# Mutating a nanobody against a tick NTF2-related export protein

A tryptophan on a strand, with nonpolar helix residues nearby, marks this site on the NTF2-related export protein of Rhipicephalus. The binder is a nanobody, numbered sequentially along its chain. Every structure and outcome here is a model's prediction, not a laboratory measurement.

Target sequence, possibly a single domain: MAGLRGPDARFHQQADQATKAGEDFARLFYDTLEKRRHLLGNFFLDTANLVWNGNPYCTKEAIGRFYESLPACQTDVICADAQPFRGEFVQGQTAIHVVVAGQIKFSGKRWVPYTESFVLTAQDNVWKIAVDTFRFQEPAPM

Starting nanobody: QVQLQESGGGLVQPGGSLRLSCAASGTSLSTFNSGWYRQAPGKERELVASIPLFSRIKYAESVEGRFTISRDNVKNTLYLQMNSLKPEDTAMYYCRDFLLDSWGQGTQVTVSS

Modelled complex:
């Protein structure tokens, strides 16, 4: 009876599902950032917000233009964690929070550690980024 | 470029069966909501079946009990088993990855006597 039954088991199952989804998401996001940057905007809700190293960008269009303005880069994801939001916190919508720690290297610059977090939610059965927050963990290389 | 590839369509008689397959080239299918849609001539694309991240598998009412969606994580392939096919199932069938909002090229299913 004890252990992973009832509410405890449901959270553990959903946390495992969210972790796997978050890992898949991070892989696809950074691969797109590196190799298919012109498609990166498609990850975002029309109303998404990005804060990139303290600089805010609103709307899918502005976020896409911002990412396209960045130099070519490589990323090395060290870890990705994720968990579901409880429905009561997000008005019953299905959402997950993904936190990534890794290193990023812009062309001509050194590798710099970063943290990036995402809130993903479904819109019309399609998962998109609602919120993206990126922070260098050292002074910006640019 | 991420490209989804459907296969398994064809011509079949009413009451027959087909199994559709969808694979991604250059990457894995995501574990987010994966699904099959179809579009009959002159109609809008409609959801046939999906595997939501946290909830039960969903089917369009018109196919429930006849179609089965599944995913093979080892082969990284999404399937749609279609049994007891009817002429109204005639359509172009598309797989969709809901994370990237990506579609395949489609595979034609024609049910005709």
């Amino acid at each position: 009876m004890a252990g992973l039954r009832g509410p405890d088991a449901r959270f553990h199952q959903q946390a495992d599902q969210a972790t796997k989804a978050g890992e898949d998401f991070a892989r696809l996001f950074y691969d797109t950032l590196e190799k298919r940057r012109h498609l990166l905007g498609n990850f975002f809700l029309d109303t998404a917000n990005l804060v990139w190293n303290g600089n805010p960008y609103c709307t899918k269009e502005a976020i896409g233009r911002f990412y396209e303005s960045l130099p070519a880069c490589q990323t090395d994801v060290i870890c990705a964690d994720a968990q579901p939001f409880r429905g009561e916190f997000v008005q019953g919508q299905t959402a997950i929070h993904v936190v990534v720690a890794g290193q990023i290297k812009f062309s001509g610059k050194r590798w710099v550690p970063y943290t990036e977090s995402f809130v993903l939610t479904a819109q019309d059965n399609v998962w998109k980024i609602a919120v993206d927050t990126f922070r260098f963990q050292e002074p910006a290389p640019m | 470029q991420v490209q989804l590839q459907e296969s398994g369509g064809g011509l079949v008689q009413p009451g027959g069966s087909l199994r559709l397959s969808c694979a991604a080239s250059g990457t894995s299918l995501s574990t987010f909501n994966s699904g099959w849609y179809r579009q009959a001539p002159g109609k809008e694309r409609e959801l046939v079946a999906s595997i939501p991240l946290f909830s039960r598998i969903k089917y369009a009412e018109s196919v429930e009990g006849r179609f089965t969606i599944s995913r093979d994580n080892v082969k990284n392939t999404l399937y749609l088993q279609m049994n007891s096919l009817k002429p109204e199932d005639t359509a172009m069938y598309y797989c969709r990855d809901f994370l990237l909002d990506s579609w395949g090229q489609g595979t034609q299913v024609t049910v005709s006597s």

Each candidate mutates the incumbent, the best nanobody so far, and is compared with it.

## 1. L29N

Q: Does L29N sacrifice predicted binding strength?

A: Yes, strength is sacrificed. The binder's Leu29, in CDR1, has no steady target contact, yet with asparagine the model cannot place the nanobody confidently. Contacts do not explain this; leucine may support the loop's shape.

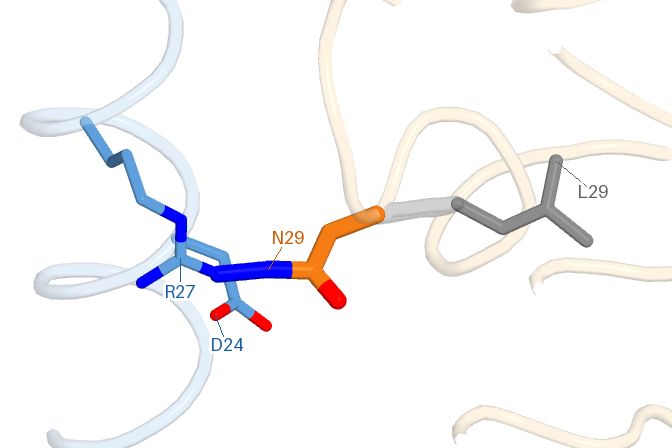
L29N near target Asp24 and Arg27, with the old side chain gray, the new one orange and target residues blue. These views use one predicted model apiece and draw its polar contacts as dashes; the discussion ignores those that don't recur across predictions.

## 2. F98Y

Q: Does F98Y confer improved recognition of the target in the model?

A: No, recognition is about the same, and the incumbent stays. Either ring at this CDR3 position lies against target Asn125 and Val126. The backbone hydrogen bond to target Trp127 disappears, while binder Leu100 gains contact with target Leu28, perhaps an even trade.

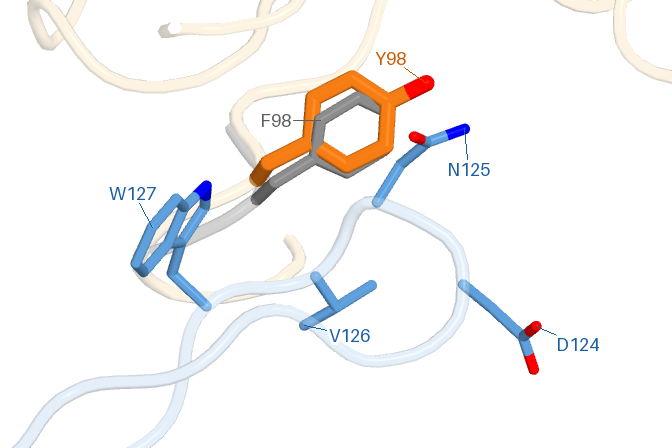
F98Y beside target Asn125, Val126 and Trp127.

## 3. D101M

Q: Could you check whether D101M gives the target a stronger predicted partner than the incumbent?

A: No, a weaker one. The binder's Asp101, in CDR3, rests against target Val126. Methionine might seem a natural neighbour for valine, but it leaves the docking uncertain.

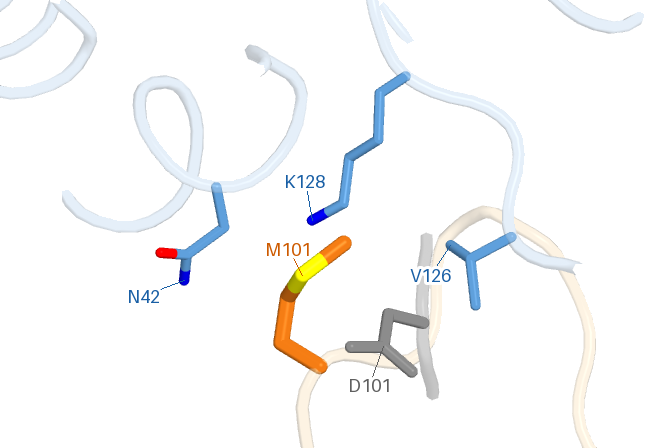
D101M near target Asn42, Val126 and Lys128.

## 4. D101Q

Q: How is predicted binding affected by D101Q?

A: Negatively. Glutamine is polar, but longer than aspartate and uncharged, and the contact with target Val126 gives way to an unreliable placement. Polarity alone seems insufficient.

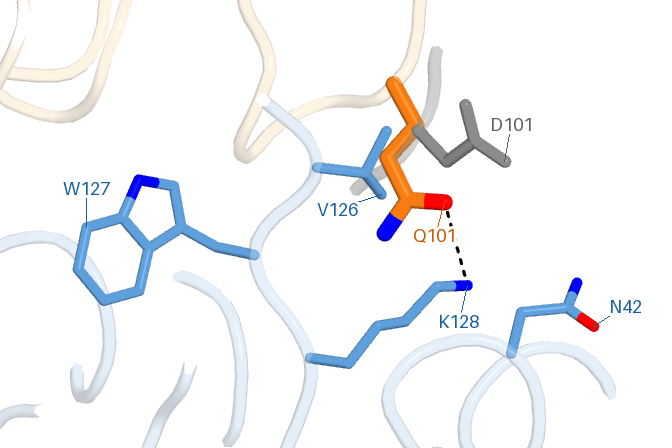
D101Q near target Val126, Trp127 and Lys128.

## 5. S28Q, L29Y, F32Y and L53Y

Q: Do S28Q, L29Y, F32Y and L53Y together sacrifice predicted strength?

A: Yes, and no dependable complex emerges. Binder Ser28 and Leu29 have no steady contacts, while Leu53 in CDR2 meets target Gln17, Ala21 and Trp127. Binder Phe32 in CDR1 nestles among target Ala21, Phe25, Ile96, Leu120 and Trp127. A hydroxyl may suit that nonpolar pocket poorly, but no single mutation can be blamed.

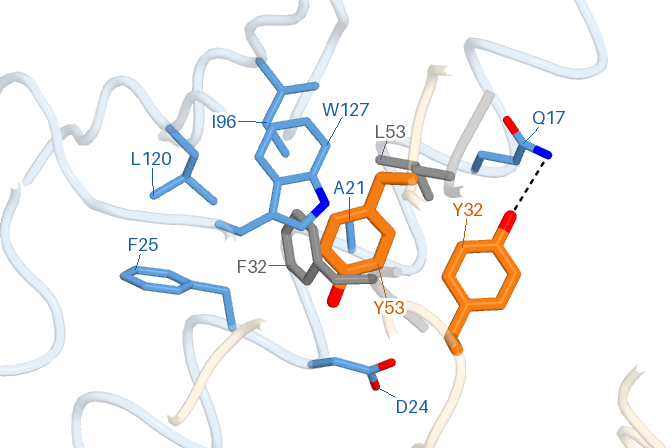
L53Y and F32Y near target Gln17, Phe25, Ile96 and Trp127.

## 6. D101I

Q: Does D101I improve predicted recognition?

A: No, recognition worsens. With branched, nonpolar isoleucine replacing the aspartate beside target Val126, the model settles on no arrangement. The missing charge may matter, since target Lys128 is nearby.

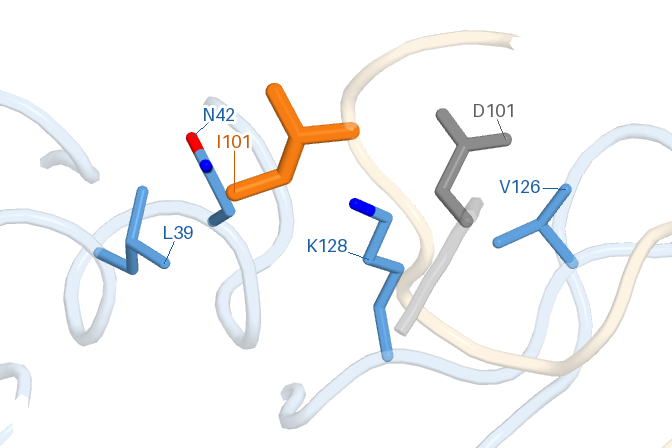
D101I laid onto the earlier design's pose, near target Val126 and Lys128.

## 7. N33G

Q: Does N33G give the target a stronger predicted partner?

A: Yes, a far stronger one, which becomes the incumbent. The binder's Asn33, in CDR1, presses on target Trp127; glycine makes no steady contact. Binder Thr31 now leans on target Asp24 and binder Leu100 on target Leu28, while binder Leu53 leaves target Ala21. Removing the side chain plausibly relieves crowding at the tryptophan or lets the loop settle.

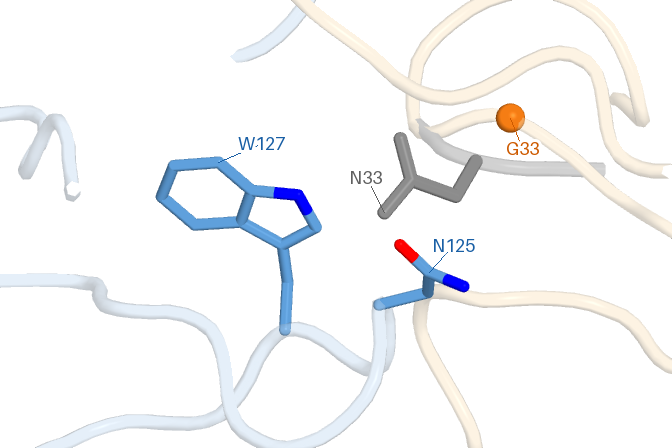
N33G beside target Asn125 and Trp127.

## 8. L53Y

Q: How is predicted binding affected by L53Y alone?

A: Negatively. Leucine touches target Gln17 and Trp127. Tyrosine keeps both, reaches target Ala21 and Ile96, and forms hydrogen bonds with Gln17 and the backbone of Ala18. Binder Phe54 loses its contact with that alanine, so the neighbouring rings may compete for room. Added contacts do not guarantee improvement.

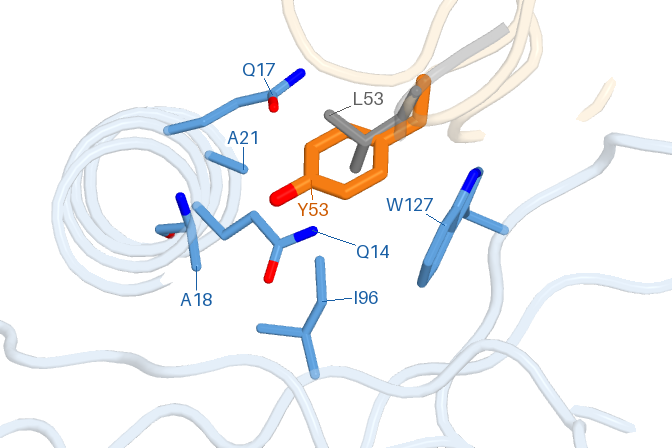
L53Y among target Gln17, Ala18, Ile96 and Trp127.

## 9. T31S

Q: Does T31S sacrifice predicted strength?

A: No, strength improves, and this candidate becomes the incumbent. The binder's Thr31, in CDR1, lies against target Lys20, Ala21 and Asp24, hydrogen-bonding to the aspartate. Serine keeps the bond and contact with Asp24 but releases the others. The hydroxyl appears to be the useful part, and the methyl may crowd the helix.

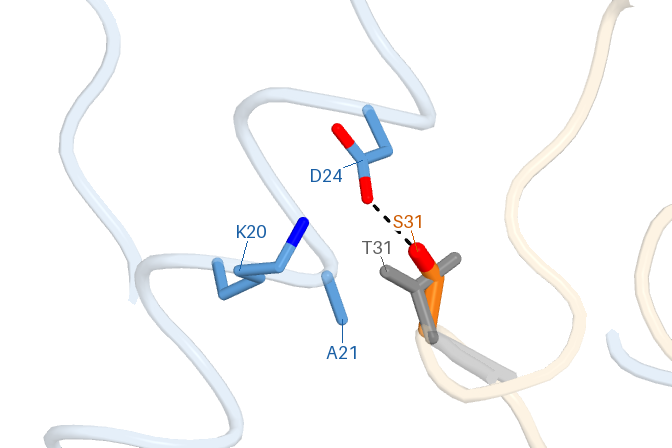
T31S beside target Lys20, Ala21 and Asp24.

## 10. L99D

Q: Does L99D confer improved recognition in the model?

A: No, recognition worsens sharply. The binder's Leu99, in CDR3, sits against target Phe25 and Leu28; with aspartate, no credible docking is found. Burying a charge against these oily side chains is probably costly.

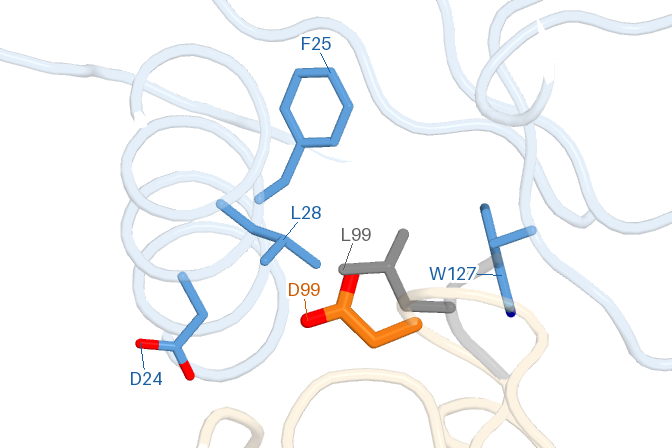
L99D laid onto the earlier design's pose, near target Phe25, Leu28 and Trp127.

## 11. D101T

Q: Could you check whether D101T makes a stronger predicted partner?

A: No, a far weaker one. Even small, polar threonine in place of the aspartate beside target Val126 leaves the complex ill-defined. Every replacement tried here removes the negative charge, the likeliest shared cause.

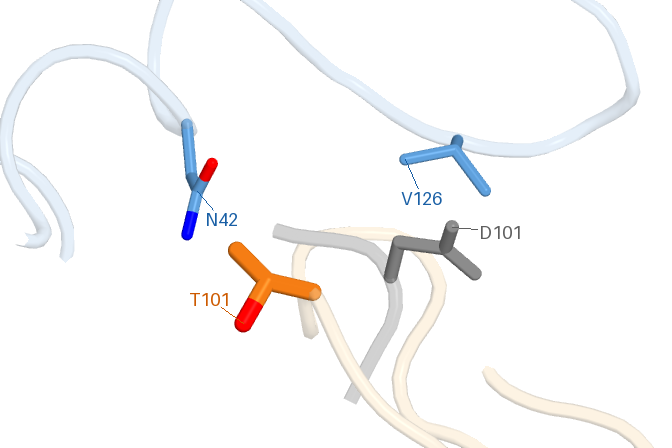
D101T laid onto the earlier design's pose, near target Asn42 and Val126.

## 12. P52N, L53Y, K58E and L99M

Q: How is predicted binding affected by P52N, L53Y, K58E and L99M together?

A: Positively, and all four carry forward in the new incumbent. In CDR2, Asn52 and Glu58 graze target Asn125, where their predecessors had no steady contact. Tyr53 keeps leucine's contact with target Trp127, adds Gln17 and hydrogen-bonds to the Ala18 backbone. Flexible Met99 keeps target Phe25 and trades Leu28 for Phe43 and Trp127.

Elsewhere, binder Asp101 gains a salt bridge with target Lys128, Ser31 a backbone hydrogen bond to target Gln17, and Phe98 contact with target Val126. Binder Tyr37 loses its hydrogen bond to target Asn125, and Phe54 leaves target Gln14 and Gln17. No mutation can be credited individually. L53Y alone fares worse, so its value may depend on its surroundings.

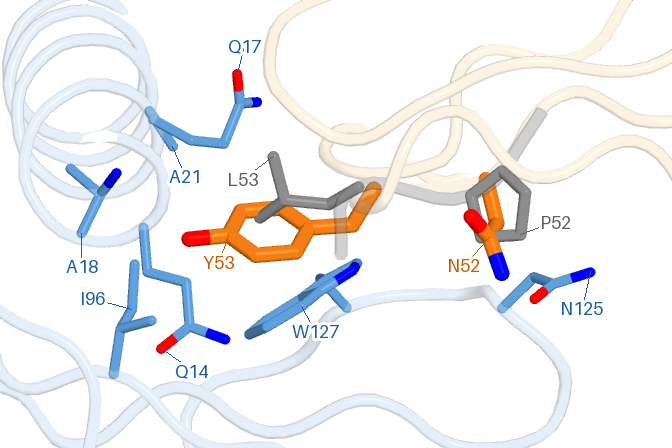
L53Y and P52N near target Gln17, Ala18, Asn125 and Trp127.

## 13. S28R, N52P, E58K and F98I

Q: Do S28R, N52P, E58K and F98I together sacrifice predicted strength?

A: Yes, heavily, and the nanobody's position becomes uncertain. Binder Ser28 only brushes target Asp24, as the reverted positions 52 and 58 do target Asn125. Binder Phe98 lies along target Asn125 and Val126 and pairs backbones with Trp127. Losing its flat ring is a plausible cause, though not an isolated one.

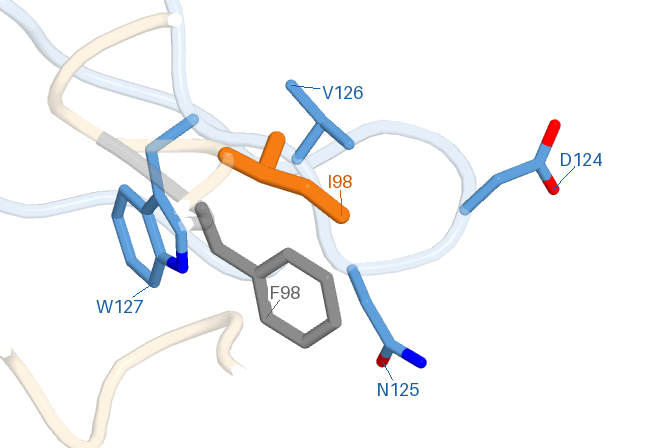
F98I laid onto the earlier design's pose, near target Asn125, Val126 and Trp127.

## 14. S31L, F32R, Y53W and R96Y

Q: Do S31L, F32R, Y53W and R96Y together improve predicted recognition?

A: No, recognition is far worse, with no trustworthy placement. The binder loses the hydroxyls of Ser31 and Tyr53, which bond to target Asp24 and Ala18, and swaps out Arg96, which touches target Val126. Arginine also brings charge to the position that fills the nonpolar pocket. That looks especially unfavorable, but the effects cannot be separated.

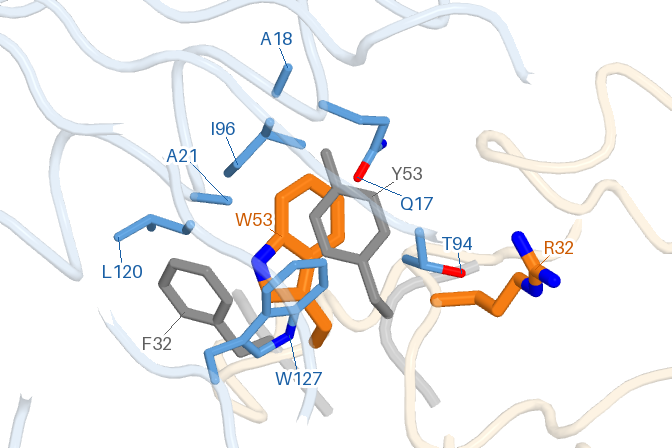
Y53W and F32R near target Ala18, Ile96, Leu120 and Trp127.

## 15. S31R

Q: Does S31R give the target a stronger predicted partner?

A: No, a far weaker one. Serine hydrogen-bonds to target Asp24 and, through backbone, to Gln17. Arginine forms a salt bridge and a backbone hydrogen bond with Asp24 and leans on target Lys20 and Ala21, while binder Tyr53 takes up a backbone bond to Gln17. Bulk against the helix, or charge beside Lys20, may outweigh the salt bridge.

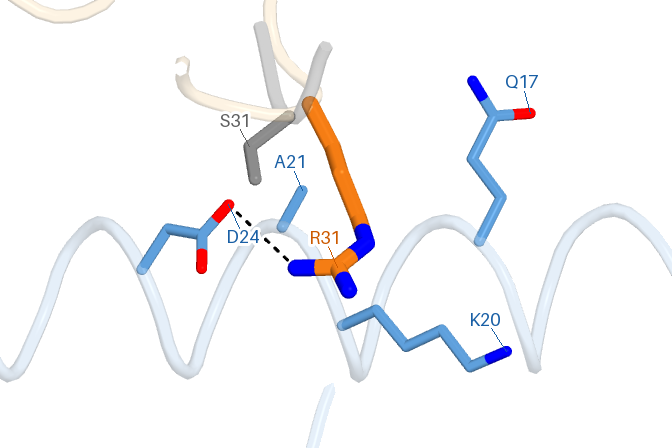
S31R beside target Gln17, Lys20, Ala21 and Asp24.

## The resulting design

Candidate 12 is the overall best, carrying T31S, N33G, P52N, L53Y, K58E and L99M. It is predicted to bind far better than the start, with a confidently modelled interface.

Final nanobody: QVQLQESGGGLVQPGGSLRLSCAASGTSLSSFGSGWYRQAPGKERELVASINYFSRIEYAESVEGRFTISRDNVKNTLYLQMNSLKPEDTAMYYCRDFMLDSWGQGTQVTVSS

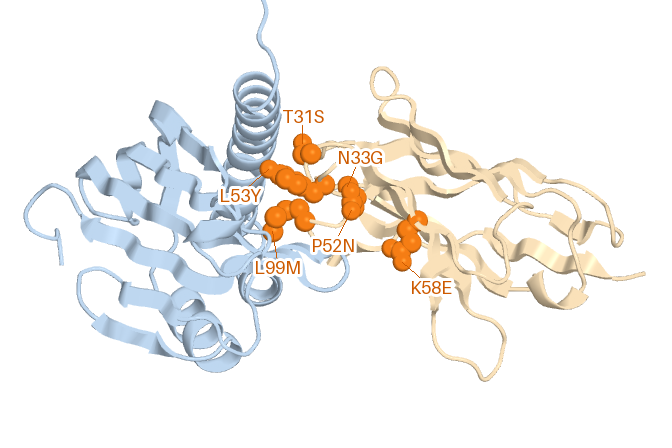
The final complex, with the target pale blue, the binder pale orange and side chains that differ from the start as orange spheres.

## What this target wants

The predictions favor nonpolar side chains around target Trp127 and Phe25: binder Phe32 in the pocket, leucine or methionine at 99, and Leu100 against target Leu28. They favor an aromatic ring at binder position 98 along the target strand, glycine at 33, a small hydroxyl at 31 facing target Asp24, and aspartate at 101 near target Lys128. Binder Tyr53 reaches the target's helix backbone, but is favored only alongside other mutations.

They disfavor charge on the nonpolar patch, bulk at binder position 31, neutral replacements for binder Asp101, and asparagine in place of binder Leu29, even though that leucine makes no steady contact.